Biochemist: A tryptophan sits on one of the helices of this site, next to strands bearing tyrosines. The target is an integron-associated effector binding protein domain-containing protein from Bacilli, and the binder is a 65-residue minibinder.

Target sequence: MKFSIMATERTNNFTDPAIQAKITGLWEKNSEAVKKAAEKGTVIACVYHEYESNYQGDYAVSLCFEETEQADFDTEKYTWKKYPIDRRDAQGILTTWRQIWSEEENQQLQRRYSFDFEQYAPDGEVTIFIAIAESDKEQLFS

Starting binder: MKTDFERIIDALSEYSSEEDVEKFLESRSIDYFLYKIYVEAKDEEDFEEIVEEAVEDFKEFLENQ

Co-folded model of the target and the binder:
């Protein structure tokens, strides 16, 4: 799957007091384009990339649309662990990120930190995709 | 002029303080609400349903804090 950037902010989960305004702004300022893409059945993604370090560091977050020909991101370049979100749980995205960070701290997940994304499918399904390191891939086959 | 997200904030504010609304928003994924508002909602009727769901979720949050 290929994604093209609509808009980007740079922030930090723990130190940026403007994070909520930045995230809100990504969607609000681009809402017409988002609605048009959704009407066509296009996948929407929030892509996390250009990590300073790990999940505690600064990162870029980009609102993205699925593309067929040109891409800022190409998911076929990497191997993914999928975390499906319970649509009935308004906290599901946040608790899943906390689970991912916990798995990482417990060495149950080795993240590549290339890019990661929240996929918003046209059918309403939401999934977090985490890029995993080559060593995790080798473990799966050994 | 108020955005659709600001309209949700106003609706929540009818039921408690600004401080409680801030705590609620911090406890949720804001991306999730923004997706529902700007992608899932096709008309004003859909938006009103999203507002009603958000208000019910907020009331539950208030009961559990």
């Amino acid at each position: 799957m290929k994604f093209s950037i609509m808009a980007t902010e740079r922030t930090n989960n723990f130190t940026d007091p403007a994070i909520q305004a930045k995230i809100t702004g990504l969607w609000e300022k681009n809402s017409e384009a988002v609605k048009k893409a959704a009407e066509k059945g296009t996948v929407i993604a929030c892509v996390y990339h250009e990590y300073e370090s790990n999940y505690q560091g600064d990162y870029a977050v980009s609102l993205c649309f699925e593309e067929t020909e040109q891409a800022d991101f190409d998911t076929e370049k990497y191997t993914w662990k999928k975390y499906p979100i319970d649509r009935r749980d308004a906290q599901g995205i946040l608790t899943t990120w906390r689970q991912i960070w916990s798995e990482e701290e417990n060495q149950q997940l080795q993240r590549r930190y290339s890019f990661d994304f929240e996929q918003y499918a046209p059918d309403g399904e939401v999934t977090i995709f985490i890029a995993i390191a080559e060593s995790d891939k080798e473990q799966l086959f050994s | 002029m108020k955005t659709d997200f600001e309209r949700i904030i106003d609706a929540l504010s009818e039921y408690s303080s600004e401080e409680d609304v801030e705590k609620f928003l911090e406890s949720r994924s804001i991306d999730y609400f923004l997706y529902k508002i700007y992608v899932e909602a096709k008309d004003e009727e859909d938006f009103e349903e999203i507002v009603e769901e958000a208000v019910e979720d907020f009331k539950e949050f208030l009961e559990n804090q």

Structural biologist: That tryptophan is the target's W27, and the binder faces it with helix 3. Every structure and binding effect here is computed, not measured. Each design makes one substitution in the template, the best binder so far.

Biochemist: Binder Y35 rests against target W27 and Y120 and hydrogen-bonds to the backbone of A121. Where does Y35F stand relative to the template?

Structural biologist: Level with it in predicted binding. Phenylalanine loses the hydrogen bond but keeps both aromatic neighbours and reaches target G124, suggesting that the ring matters more than the hydroxyl. We keep Y35.

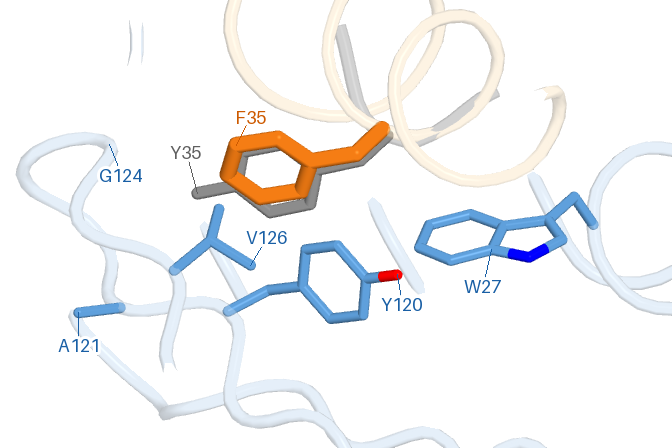
Y35F beside target W27, Y120, A121 and G124, with the old side chain gray, the new one orange and target residues blue. Here and below, any dashes link polar atoms that lie close in one sampled model; the text follows the consensus of the predictions, so the two can differ.

Biochemist: F5, in the binder's first helix, lies against target T24. Does F5A improve binding?

Structural biologist: No, predicted binding is far worse, and no reliable bound arrangement emerges. A methyl group probably cannot fill the ring's space, whether against the target or within the binder.

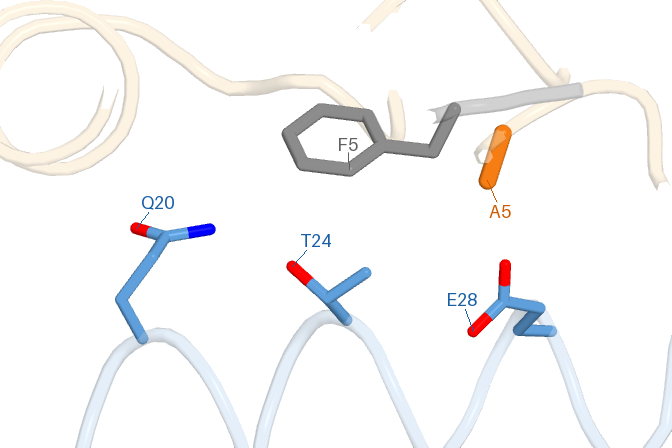
F5A near target Q20, T24 and E28.

Biochemist: E26, in binder helix 2, only grazes target L94. Does E26L bind more tightly?

Structural biologist: No, binding is predicted to be weaker, and the binder's placement becomes uncertain. So faint a contact does not explain that, though leucine may be a poor fit for a position exposed to water.

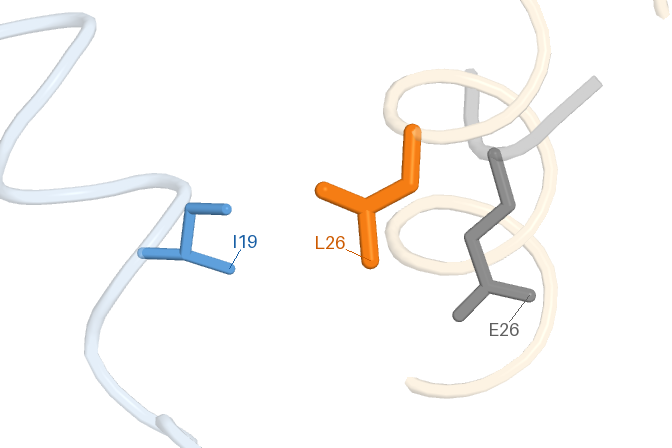
E26L near target I19.

Biochemist: T3, in a binder loop, touches and hydrogen-bonds to target E28. Should I worry about T3H?

Structural biologist: No, it seems to leave predicted binding alone. Histidine makes no lasting target contact, and binder Y32 loses its contacts with target R87 and I93, while binder S29 gains a backbone hydrogen bond to A90. The threonine's bond looks dispensable, but the template is unchanged.

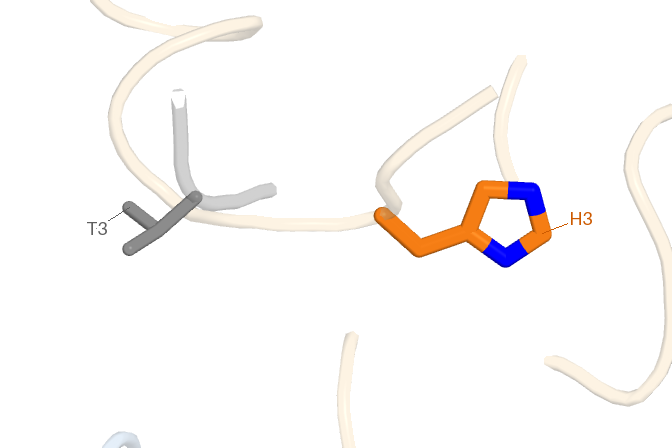
T3H, with the old binder laid onto the new pose and no target residue close enough to draw.

Biochemist: Binder D31, in helix 3, hydrogen-bonds to target Y48 and sits near the like charge of E118. Which way does D31N push binding?

Structural biologist: Nowhere; the prediction stays put. Asparagine hydrogen-bonds to target W27, Y48 and E118 and touches C46, while binder E40 gains a salt bridge to target R87. The chemistry looks attractive, and the contacts do not explain the lack of gain. D31 stays.

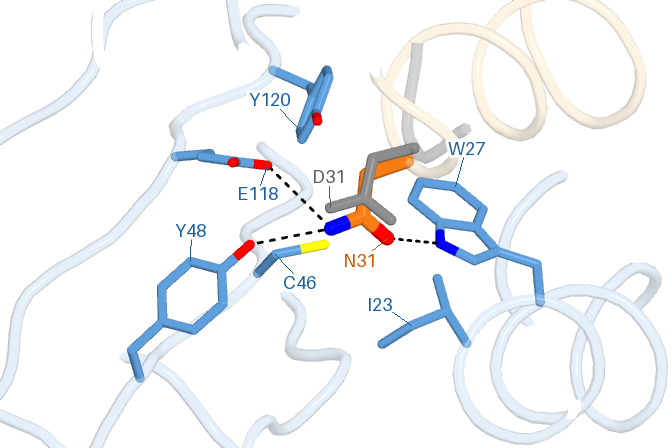
D31N among target W27, C46, Y48, E118 and Y120.

Biochemist: Farther along that helix, V39 meets target A38. Does V39E reduce affinity?

Structural biologist: Yes, predicted affinity falls sharply, with no dependable picture of the complex. The surrounding target surface is largely nonpolar, so a carboxylate would probably give up water without finding a partner.

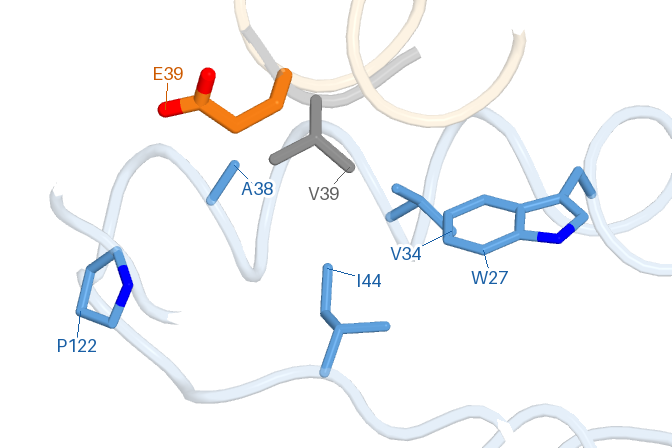
V39E near target V34, A38, I44 and P122.

Biochemist: Back to binder F5 and its contact with target T24. Where does F5Q stand against the template?

Structural biologist: Far behind in the predictions, again without a trustworthy placement. Glutamine is longer than alanine but polar. Together they suggest that this position needs a bulky, nonpolar side chain.

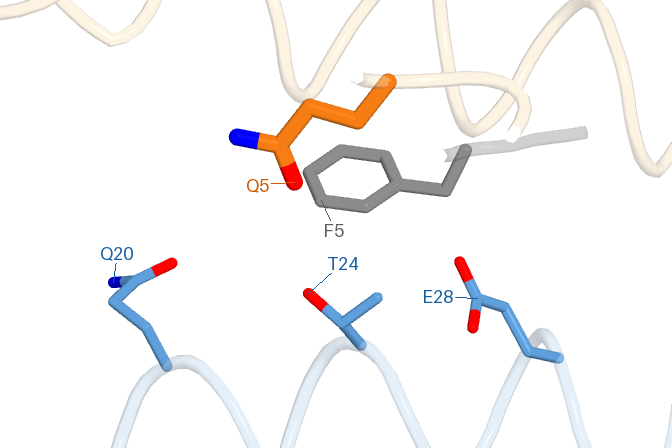
F5Q near target Q20, T24 and E28.

Biochemist: And binder E26, just brushing target L94: does E26N make binding better?

Structural biologist: No, predicted binding stays about the same. Asparagine hydrogen-bonds to target Q20, and binder S29 again gains its backbone bond to A90. A polar replacement seems acceptable where leucine is not, but we retain E26.

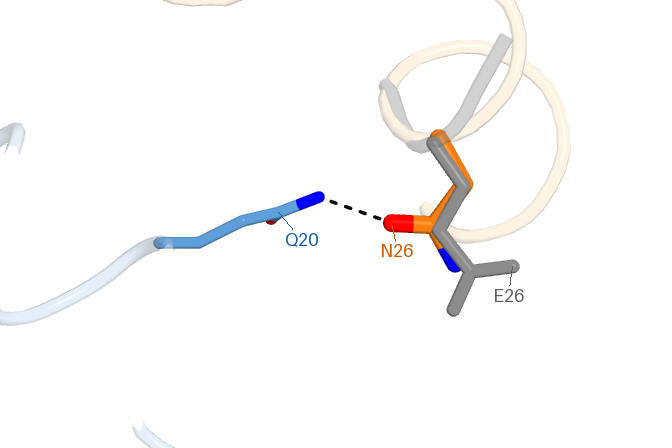
E26N beside target Q20.

Biochemist: L34, in binder helix 3, nestles against target I23, T24 and W27. Does L34E bind more tightly?

Structural biologist: No, modelled binding is much weaker, and the binder finds no convincing position. The likely cost is burying a charge against isoleucine and tryptophan, with the target's acidic E28 close by.

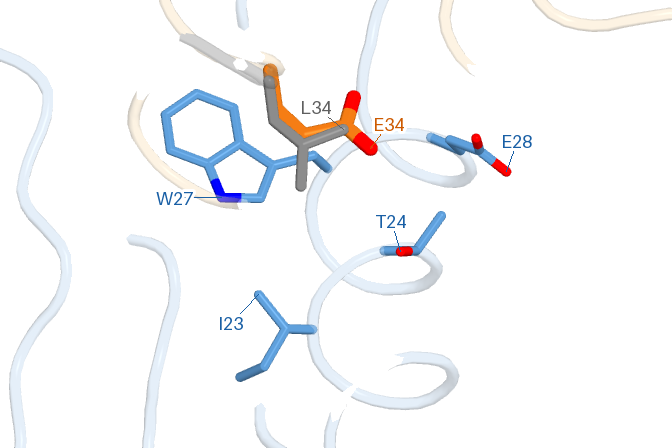
L34E near target I23, T24, W27 and E28.

Biochemist: E40, also in helix 3, makes only glancing contact with target G124. Should I worry about E40L?

Structural biologist: No, it is predicted to enhance binding. Leucine settles against G124, and binder Y35 gains a hydrogen bond to that glycine's backbone and contact with target V126. Glycine leaves its backbone accessible, so a nonpolar neighbour may help seat the helix there. E40L joins the template.

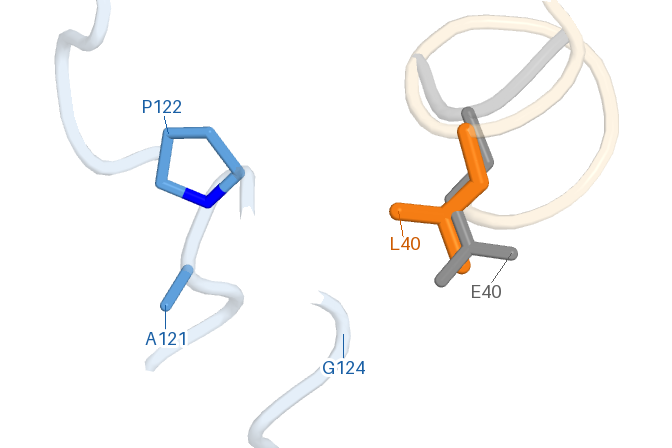
E40L beside target A121, P122 and G124.

Biochemist: S29, in the loop before binder helix 3, touches target I93. In which direction does S29N move binding?

Structural biologist: Downward, by the prediction. Asparagine still touches I93, but binder Y38 loses contact with target K35. A larger side chain might shift the helix, although the contacts do not settle the cause. S29 stays.

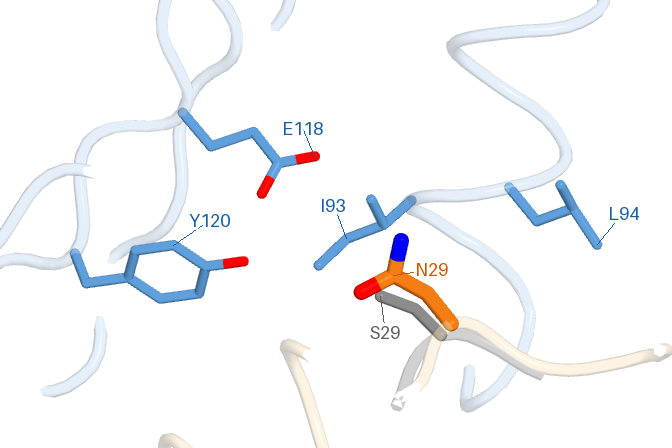
S29N near target I93, L94, E118 and Y120.

Biochemist: In this template, binder L34 contacts target I23 and W27. Does L34F reduce affinity?

Structural biologist: No, it raises predicted affinity. Phenylalanine spans target T24, W27 and E28, and binder D31 now touches and hydrogen-bonds to W27. Binder T3 and Y38 stop packing against E28, and Y35 leaves W27. A broad ring probably covers this helix face better than leucine, without glutamate's charge. L34F is carried forward.

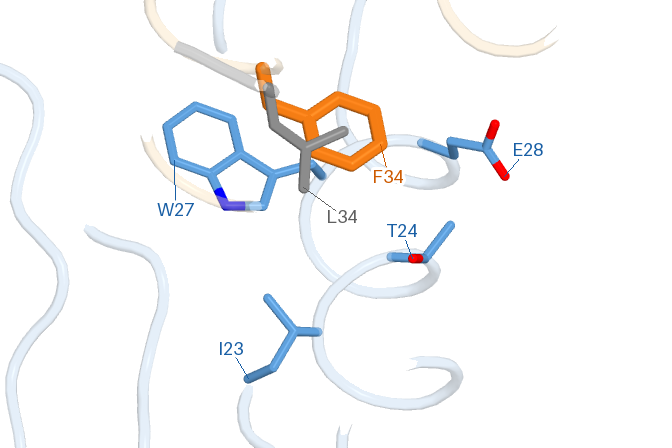
L34F against target I23, T24, W27 and E28.

Biochemist: Binder L40 now lies against target G124. Where does L40D stand relative to the template?

Structural biologist: Behind it in predicted binding, even though aspartate forms a salt bridge with target R87 and binder D31 regains its bond to Y48. Both acids fare worse than leucine here, suggesting that covering G124 is worth more than pairing charges. We keep L40.

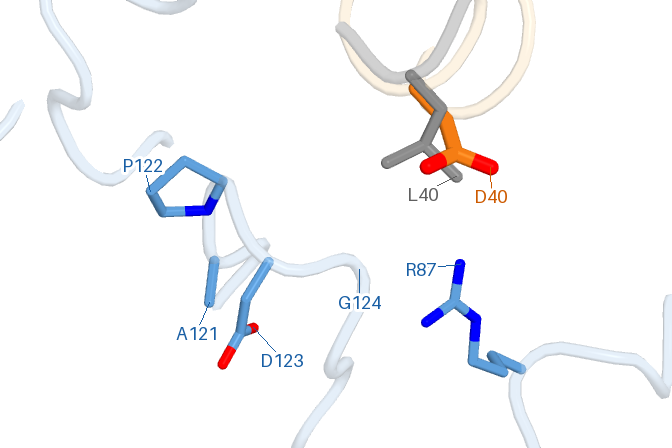
L40D near target R87, P122, D123 and G124.

Biochemist: Binder E26 currently touches target Q20. Does E26D help binding?

Structural biologist: No, computed binding is about the same. Aspartate hydrogen-bonds to Q20, as asparagine does. A bond at the rim probably just replaces one with water, and E26 remains.

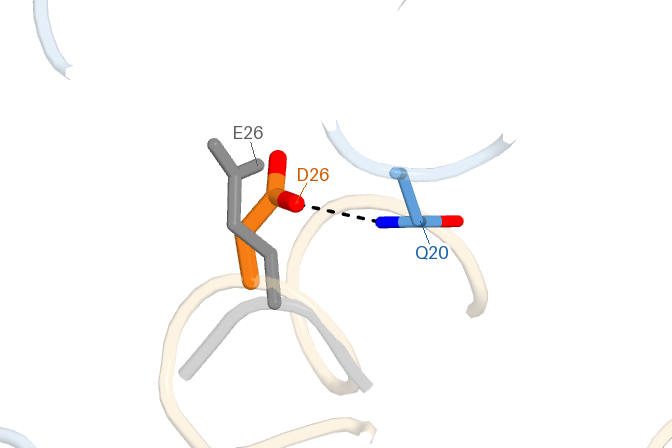
E26D beside target Q20.

Biochemist: With F34 and L40 in place, binder D31 touches and hydrogen-bonds to target W27, still near the negative E118. Does D31N bind more tightly than this template?

Structural biologist: Yes, it is predicted to. Asparagine hydrogen-bonds to target W27, Y48 and E118 and fits against W27, C46 and Y120, while binder Y38 gains contact with V34. The amide removes a repulsion and can donate a hydrogen bond to E118. Since the same substitution is neutral in the starting binder, its benefit may depend on how F34, L40 or both seat the helix. D31N enters the template.

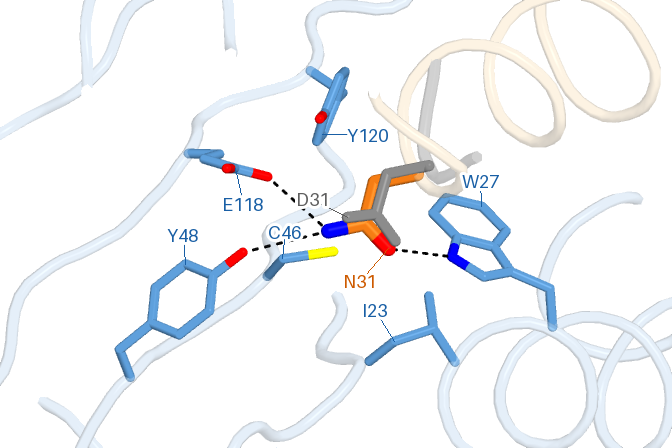
D31N among target W27, C46, Y48, E118 and Y120.

Biochemist: Binder Y35 now contacts target Y120, A121, G124 and V126, hydrogen-bonding to the backbones of A121 and G124. Should Y35S worry me?

Structural biologist: Yes, binding is predicted to worsen greatly. Serine retains only the Y120 contact, and binder N31 loses its packing against target C46 and Y120. A hydroxyl on so short a side chain apparently leaves the ring's space empty and unsettles its neighbours. Y35 stays.

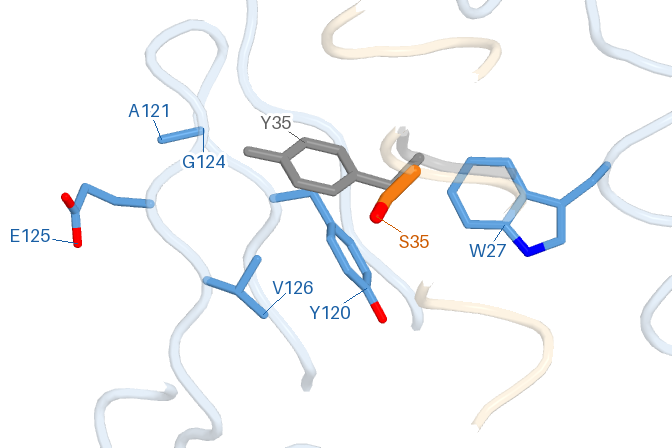
Y35S near target Y120, A121, G124 and V126.

Biochemist: With Y35 making those same contacts, which way does Y35F push binding in this template?

Structural biologist: Neither way, in the prediction. Phenylalanine keeps the packing against target Y120, A121, G124 and V126 without the hydrogen bonds. Set beside serine, that points to the ring as the main contributor. The template keeps tyrosine.

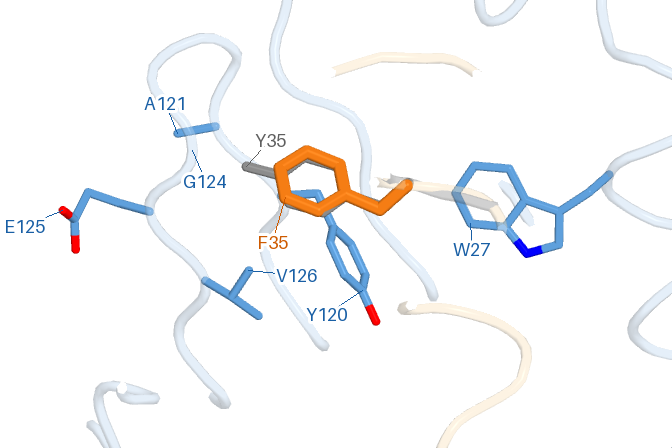
Y35F against target Y120, A121, G124 and V126.

Biochemist: I30, in binder helix 3, leans on target I23. Does I30L reduce affinity?

Structural biologist: No, it leaves predicted affinity as it is. Leucine touches target I23 and Q20, while binder Y38 loses contact with V34. Either branched, nonpolar shape seems to serve, and I30 is retained.

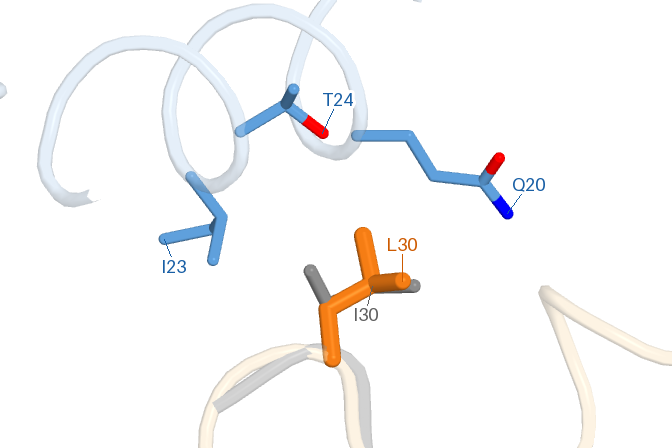
I30L beside target Q20, I23 and T24.

Biochemist: Which design is best overall?

Structural biologist: The one combining E40L, L34F and D31N. Its modelled interface is confident, and its predicted binding is far better than that of the starting binder.

Final binder: MKTDFERIIDALSEYSSEEDVEKFLESRSINYFFYKIYVLAKDEEDFEEIVEEAVEDFKEFLENQ

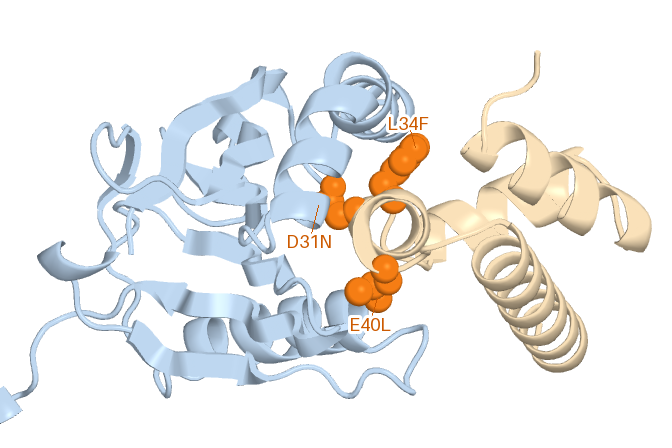
The whole final complex, with the target pale blue, the binder pale orange and side chains that differ from the start as orange spheres.

Biochemist: So what does this target want from a binder?

Structural biologist: The predictions favor a largely nonpolar face on helix 3, with aromatic rings at binder position 34, against target W27, and at 35, against Y120 through V126. Tyrosine and phenylalanine serve equally at 35. They favor valine at 39 and leucine at 40, facing target A38 and G124, with phenylalanine kept at 5 beside T24. In that setting, a neutral amide at 31 suits target W27, Y48 and E118. Binder Y32 and Y38 also line the interface, but no design tests them.

There is latitude at binder position 3, among polar residues at 26, and between isoleucine and leucine at 30. The predictions argue against acids at 34, 39 and 40, even with a salt bridge on offer, against trading the rings at 5 and 35 for small or polar side chains, and against leucine at 26 or asparagine at 29.